# Antibody variants against beta-1,4-galactosyltransferase galt-1

Target, galt-1 from Caenorhabditis elegans: KMSICVPALFGNGYDAKRIVEFIELNTLQGIEKIYIYTNQKELDGSMKKTLKYYSDNHKITLIDYTLPFREDGVWYHGQLATVTDCLLRNTGITKYTFFNDFDEFFVPVIKSRTLFETISGLFEDPTIGSQRTALKYINAKIKSAPYSLKNIVSEKRIETRFTKCVVRPEMVFEQGIHHTSRVIQDNYKTVSHGGSLLRVYHYKDK

Starting antibody Fv, numbered sequentially along each chain: VH: QVQLVESGGGVVQPGRSLRLSCAASGFTFSSYFMNWVRQAPGKGLEWVAVIWHEGEWEYYADSVEGRFTISRDNSKNTLYLQMNGLRAEDTAVYYCARELYMKDLEFDYWGQGTLVTVSS VL: EIVLTQSPDFQSVTPKEKVTITCRASQRIGSYLHWYQQKPDQSPKLLIKAASESFSGVPSRFSGSGSGTDFTLTINSLEAEDAAAYYCHQYYHYPHTFGPGTKVDIK

Here is the predicted structure of the unmutated complex.
């Protein structure tokens, strides 16, 4: 019913512990499949073992993404290609698909409700194809969070320029990294959520 | 026994500032989101602002954003509202209300309110 | 901003009669709506949460229903102590908003 698309995991920039935390916490929230795009030639052995473990256990779908042509470092266009591929993999199969990075978590505000219940409420209007929400930068210890997320020091500022989306895949024609560019019909909508029911935590290392 | 007691209201001229306080007792203050809600004389309720239980997020009604600042000090069990650039339309009774984020964000307890009058 | 409207603005009702108050949202908000009662010169008190769930200590004559855009608060047999203003409150989006209120008086 719910999936996550991680549009690009390039190089060795990600700690295996971060990947484990991401997969385990999102599985606990009811995410059924996580699609991960990576250039496997650039992964270290620890990361390869971690990703293989989760792939063998059907928690992730690992897609080897190597650009067929090496152009002057235009990796942004490669990232849009993975977003499009992942959107299409979910069309007709998944009810709600999230697009976010490994350091970003969609979290219900109301703790007595599941992520699926929260998303279902946000999509009660059947014409909504996309929900966009603002990021809250987090770099702190977590003391009592239900997800046991650690080391959160909350910045007071909400970032509105770099939002993240959850979509109905069958209603999206063109998906961007931070927004839905186009829905398939004019009467379908993209909307922004102001944070009362759903929040995106973005972990900053710096 | 749960108590929320607002203070700091009074009569002020337009353009001036006031700071409201809401003293909390009888419950674990740091476990609740806190809200300010105002009611102009003879009018309905208007939500003003919320602050989450550790002060990590604040949101404001459009009518007050940029002028009002909500804050809390969990060590003193106190909620604050700093009101700058006051206008006649800010005249109201200001209530603090606790919000239960573990359930459905209901405002299950309200203070008695403090009156702010903005007149020239 | 989600605008809530309420109907009627004012109702004068004979004791023991049924009172119906409606709240309409400017967009679909699921069941993310609470109802509050405010008696004269008192602070508001929670009556109904999540459109239909009675809050602790609320008399059984009060009930709520609806979802999406249309919500109803019902008092099945009005008591004298129920003379008050009644407000709906959406918690679907920030900014949170209240309806303009419905005043209920005893005839």
């Amino acid at each position: 019913k719910m999936s996550i698309c991680v549009p690009a995991l390039f190089g060795n920039g990600y700690d295996a512990k971060r990947i484990v935390e991401f997969i385990e916490l999102n599985t606990l929230q009811g995410i059924e499949k996580i699609y991960i795009y990576t250039n496997q030639k650039e992964l270290d052995g620890s990361m390869k073992k971690t990703l293989k473990y989760y792939s063998d256990n059907h928690k992730i779908t690992l897609i080897d993404y190597t650009l067929p042509f090496r152009e002057d470092g235009v990796w942004y266009h490669g990232q849009l290609a993975t977003v499009t591929d992942c959107l299409l993999r979910n069309t007709g199969i998944t009810k709600y698909t999230f697009f976010n990075d490994f350091d970003e978590f969609f979290v219900p505000v109301i703790k007595s409700r599941t992520l699926f219940e929260t998303i279902s409420g946000l999509f009660e209007d059947p014409t909504i194809g996309s929900q966009r929400t603002a990021l809250k930068y987090i770099n702190a210890k977590i003391k009592s969070a239900p997800y046991s997320l650690k080391n959160i020091v909350s910045e007071k500022r909400i970032e509105t320029r770099f939002t993240k989306c959850v979509v109905r895949p069958e209603m999206v024609f063109e998906q961007g990294i931070h927004h839905t560019s186009r829905v398939i019909q004019d009467n379908y909508k993209t909307v922004s959520h102001g944070g009362s029911l759903l929040r995106v935590y973005h972990y900053k290392d710096k | 026994q749960v108590q929320l007691v607002e203070s700091g209201g009074g009569v002020v001229q337009p353009g001036r500032s006031l700071r409201l306080s809401c003293a909390a007792s009888g419950f674990t203050f740091s476990s609740y989101f806190m809200n300010w809600v105002r009611q102009a004389p003879g009018k309905g309720l208007e939500w003003v602002a919320v602050i989450w239980h550790e002060g990590e997020w604040e949101y404001y009604a459009d009518s007050v954003e940029g002028r009002f600042t909500i804050s809390r000090d969990n060590s003193k069990n106190t909620l604050y509202l700093q009101m700058n650039g006051l206008r006649a339309e800010d005249t109201a009774v200001y209530y603090c209300a606790r919000e239960l984020y573990m359930k459905d964000l209901e405002f299950d307890y309200w203070g008695q309110g403090t009156l702010v009058t903005v007149s020239s | 901003e989600i605008v809530l409207t309420q109907s009627p603005d004012f109702q004068s009702v004979t004791p023991k009669e049924k009172v119906t108050i409606t709240c309409r949202a400017s967009q679909r908000i699921g069941s993310y709506l609470h109802w509050y009662q405010q008696k004269p010169d008192q602070s508001p008190k929670l009556l109904i949460k999540a459109a239909s769930e009675s809050f602790s200590g609320v008399p059984s004559r009060f009930s709520g229903s609806g979802s999406g855009t249309d919500f109803t608060l019902t008092i099945n047999s009005l008591e004298a102590e129920d003379a008050a203003a009644y407000y709906c409150h959406q918690y679907y989006h920030y900014p949170h908003t209240f309806g303009p209120g419905t005043k209920v008086d005893i005839k």

All structures and binding effects here are computed predictions that only experiments could confirm.

## Step 1

Q: Heavy-chain M102 rests against target K111, and light-chain A50 just grazes target R113. What happens with heavy-chain M102E and light-chain A50E together?

A: The pair is predicted to improve binding, and both changes enter the working design. Heavy-chain E102 still lies against target K111 and adds backbone hydrogen bonds with target S112. Light-chain E50 forms a salt bridge with target R113, which loses its packing against light-chain Y32. Acidic side chains plausibly suit this basic loop, though neither change can be credited alone.

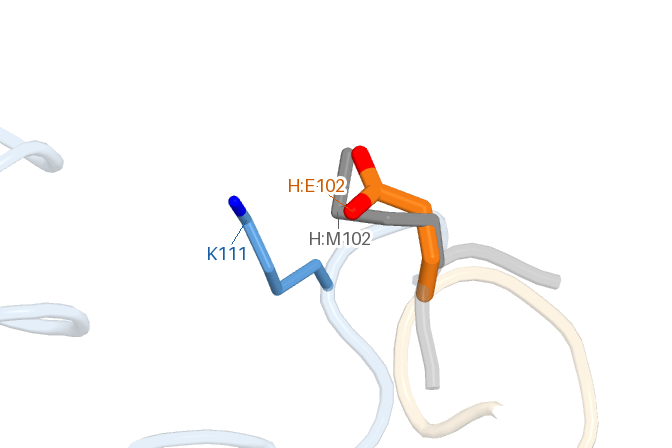
Heavy-chain M102E beside target K111, with the old side chain in gray, the new one in orange and the target in blue. The close-ups each come from a single predicted structure, whose polar contacts are dashed; the text goes by what most predictions agree on, which may be fewer bonds.

## Step 2

Q: Light-chain R28 lies against target E124 and D125 and forms a salt bridge with E124. How does R28K fare?

A: It brings a large predicted loss, so R28 stays. The variant has no reliably modelled complex. Since lysine keeps the charge, arginine's reach or its broad hydrogen-bonding tip may be what matters.

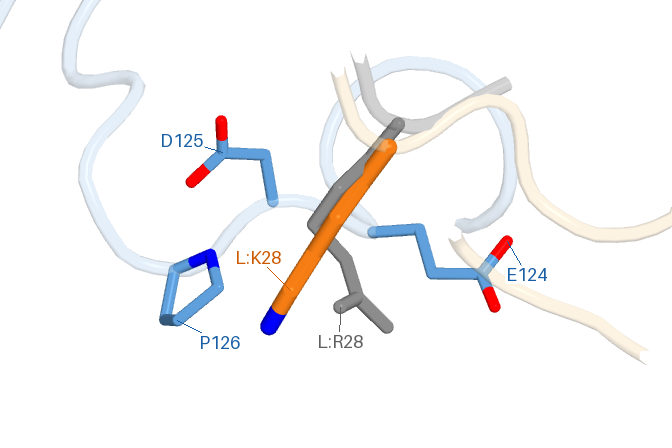
Light-chain R28K with target E124, D125 and P126.

## Step 3

Q: Heavy-chain E56 makes a backbone hydrogen bond to target K136, while heavy-chain E102 contacts target K111 and S112. What do E56M and E102M do together?

A: They are expected to hurt badly, and neither is kept. The antibody's placement becomes uncertain. Removing two acids near target lysines could be responsible, but their effects cannot be separated.

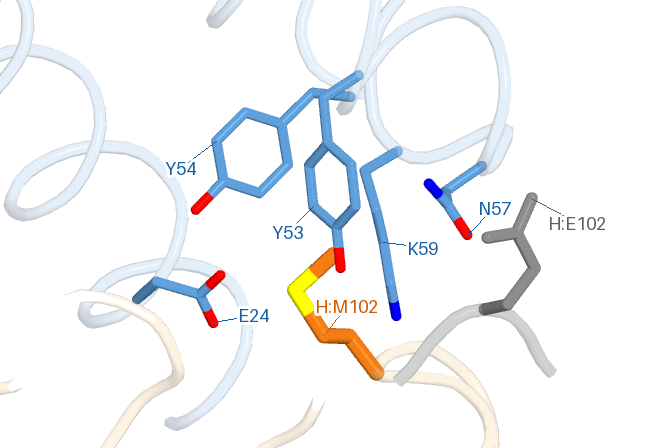
Heavy-chain E102M in overlaid designs, with target E24, Y53, Y54, N57 and K59.

## Step 4

Q: Light-chain Y94 sits against target G195 and S196, and heavy-chain E102 meets target K111 and S112. What follows from light-chain Y94V plus heavy-chain E102M?

A: This is a far poorer predicted binder, and the working design stands. No contacts can be trusted. Valine may cover the target loop less well than an aromatic ring, and losing the glutamate may also contribute.

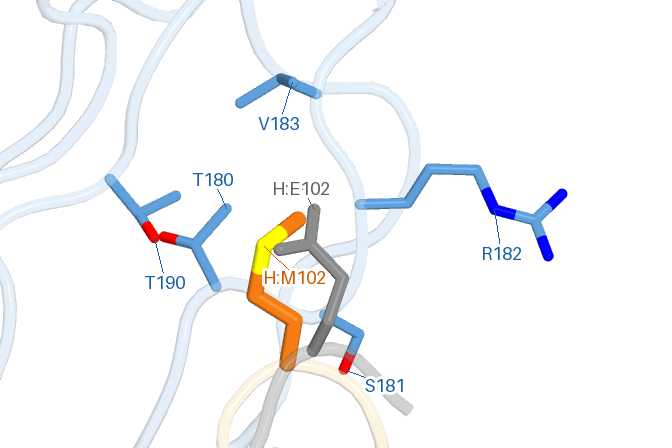
Heavy-chain E102M in overlaid designs, with target T180 to V183 and T190.

## Step 5

Q: Light-chain Y32 leans on target G121 and L197. What is the effect of Y32N?

A: It is predicted to impair binding, so the tyrosine remains. Light-chain N32 and Y91 hydrogen-bond to target R113, and light-chain H93 meets target H193, while heavy-chain W57 loses contact with target K136. The new polar contacts apparently fail to make up for the ring's lost packing.

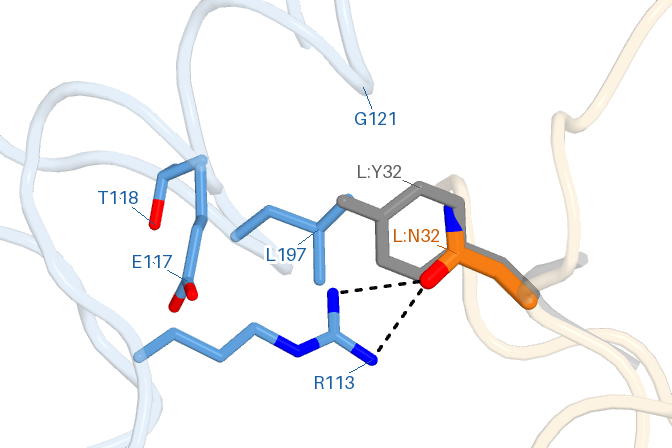
Light-chain Y32N with target R113, E117, T118, G121 and L197.

## Step 6

Q: Heavy-chain E56 has its backbone bond to target K136, and heavy-chain E102 engages target K111 and S112. How does E56L combined with E102M compare?

A: The predicted loss is large, and both changes are dropped. There is no dependable structure to explain it. Every variant that restores heavy-chain M102 fares badly, which casts suspicion on that change, but each also carries a second one.

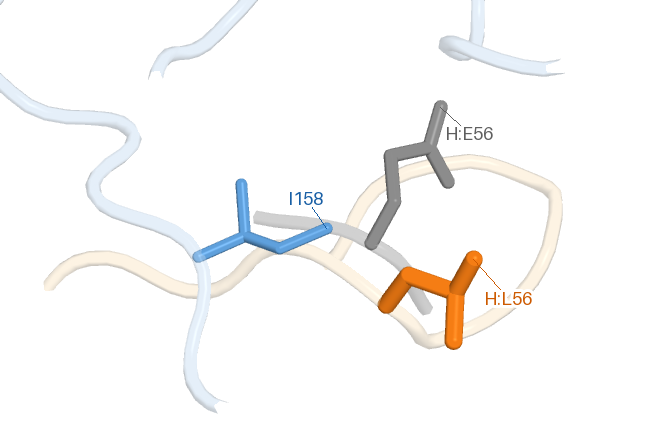
Heavy-chain E56L in overlaid designs, with target I158.

## Step 7

Q: Heavy-chain K103 makes a backbone hydrogen bond to target S112. What does K103T do?

A: It is expected to help and joins the working design. Threonine keeps the backbone bond, while light-chain Y92 loses its packing against target L197. These contacts do not explain the gain. Removing a positive charge near target K111 and R113 may ease repulsion.

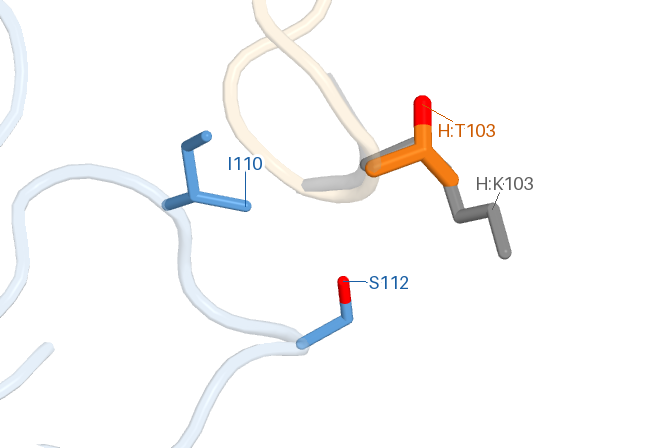
Heavy-chain K103T with target I110 and S112.

## Step 8

Q: Light-chain Y94 now lies along target G194, G195 and S196. How does Y94T fare?

A: The change is predicted to be very harmful and is set aside. No binding arrangement emerges with confidence. Glycines leave the target's backbone exposed, and a flat ring probably covers it better than a short, branched side chain.

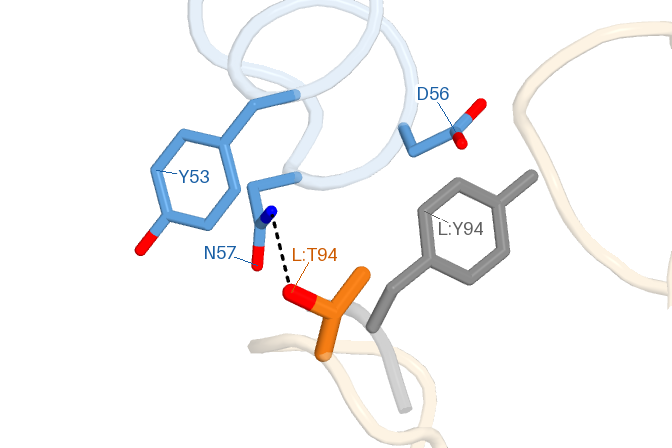
Light-chain Y94T in overlaid designs, with target Y53, D56 and N57.

## Step 9

Q: With light-chain Y94 still against target G194 to S196, what about the longer side chain of Y94R?

A: Arginine also gives a much poorer predicted binder, so Y94 stays. The complex is again uncertain. Length alone seems insufficient, and the valine, threonine and arginine variants are all consistent with a need for the ring.

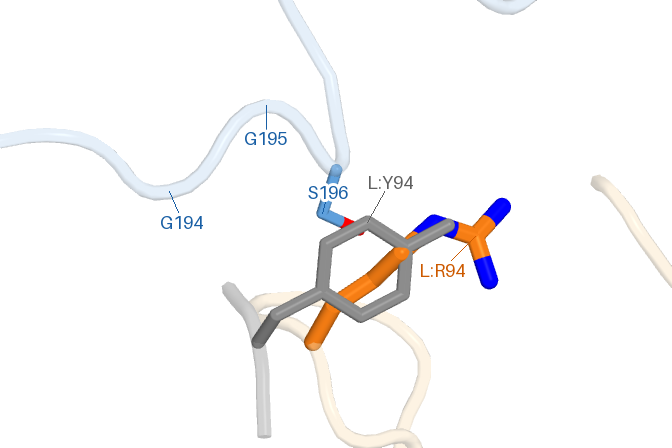
Light-chain Y94R with target G194, G195 and S196.

## Step 10

Q: Heavy-chain L105 makes a hydrophobic contact with target I110. What happens with L105Y?

A: A large predicted loss follows, and leucine is retained. Without a reliable structure the cause is a guess, but tyrosine may be too bulky or polar for this spot.

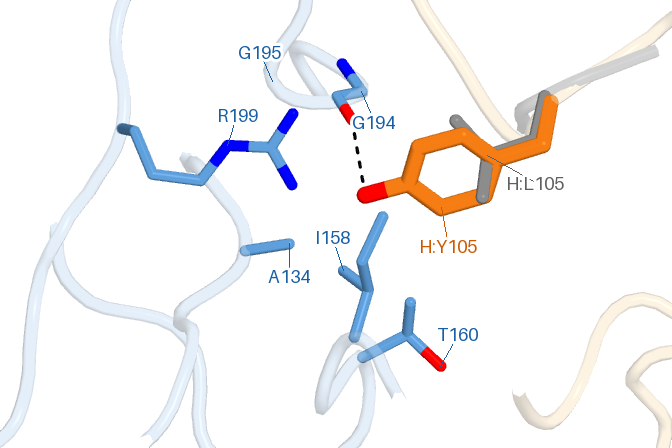
Heavy-chain L105Y in overlaid designs, with target A134, I158, T160, G194, G195 and R199.

## Step 11

Q: Heavy-chain E102 now forms a salt bridge with target K111, besides resting against it and making backbone bonds with target S112. What does E102D do?

A: It is predicted to impair binding severely, so glutamate stays. The antibody cannot be placed with confidence. Negative charge alone is evidently not enough, and the shorter aspartate may hold its carboxylate in an unfavorable position.

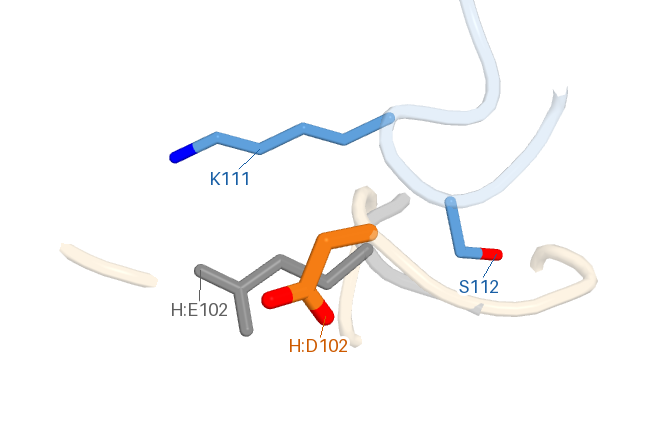
Heavy-chain E102D with target K111 and S112.

## Step 12

Q: Light-chain H93 makes a backbone hydrogen bond to target S196. How does H93D compare?

A: This is a predicted gain, and the working design takes it up. In place of the old bond, aspartate touches and hydrogen-bonds to target H193 and bonds to the backbone of target G194 and G195. Heavy-chain Y59 regains its contacts with target R199, and light-chain R28 its packing against target E124, while heavy-chain E56 loses its bond to target K136. A short hydrogen-bond acceptor likely suits the exposed backbone NH groups of this loop.

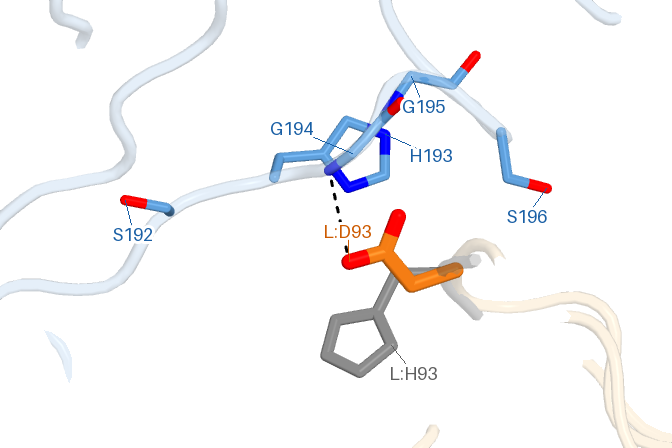
Light-chain H93D with target S192 to S196.

## Step 13

Q: Heavy-chain T103 holds target S112 through a backbone hydrogen bond. What is the effect of T103F?

A: It is predicted to be harmless but no real help, so threonine stays. The backbone bond persists. Heavy-chain E56 regains its bond to target K136, while heavy-chain Y59 loses target R199 and light-chain Y92 loses a bond to target Q131. Two very different neutral residues fare alike, supporting the idea that lysine's charge is the drawback here.

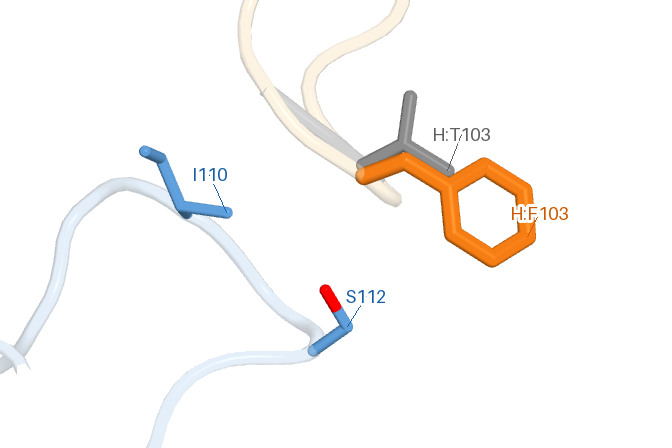
Heavy-chain T103F with target I110 and S112.

## Step 14

Q: Heavy-chain E102 pairs with target K111 and bonds to S112, while light-chain D93 engages target H193 to G195. What do heavy-chain E102S and light-chain D93N do together?

A: They are expected to hurt slightly and are not kept. Serine preserves the backbone bonds but lacks the salt bridge. Asparagine retains target H193 and bonds to the backbone of target S192 and G194. Heavy-chain E56 gains contacts with target K136 and N151, and light-chain R28 loses packing against target E124. The surviving hydrogen bonds may explain why removing both charges costs little.

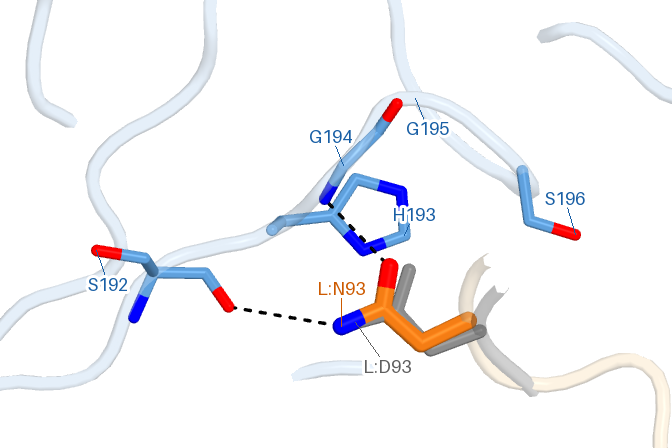
Light-chain D93N with target S192 to S196.

## The resulting design

The best design carries heavy-chain M102E and K103T with light-chain A50E and H93D. It is a far better predicted binder than the start, with a confidently modelled interface.

Its sequence: VH: QVQLVESGGGVVQPGRSLRLSCAASGFTFSSYFMNWVRQAPGKGLEWVAVIWHEGEWEYYADSVEGRFTISRDNSKNTLYLQMNGLRAEDTAVYYCARELYETDLEFDYWGQGTLVTVSS VL: EIVLTQSPDFQSVTPKEKVTITCRASQRIGSYLHWYQQKPDQSPKLLIKEASESFSGVPSRFSGSGSGTDFTLTINSLEAEDAAAYYCHQYYDYPHTFGPGTKVDIK

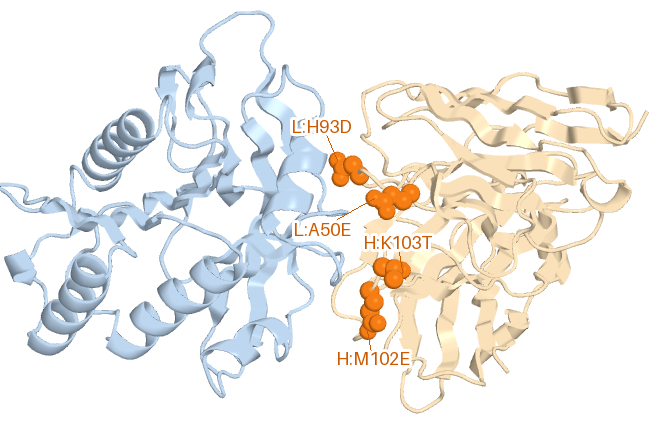
The whole final complex, with the target pale blue, the antibody pale orange and side chains that differ from the start as orange spheres.

## What this target wants

At the target's basic K111 to R113 loop, the predictions favor glutamates at heavy-chain 102 and light-chain 50, introduced together, and an uncharged residue at heavy-chain 103. Along target H193 to S196, they favor a short hydrogen-bonding side chain such as aspartate at light-chain 93, beside tyrosine at 94.

They also favor keeping light-chain R28 at target E124, light-chain Y32 at target G121 and L197, and heavy-chain L105 at target I110. Heavy-chain F33, W52, W57 and Y59 supply aromatic contacts around target V109, I158 and R199, though no step varies them.

The predictions argue against replacing the rings at light-chain 32 and 94 or putting tyrosine at heavy-chain 105. They also warn against assuming that equal charge means equal fit, since light-chain R28K and heavy-chain E102D each bring a large predicted loss.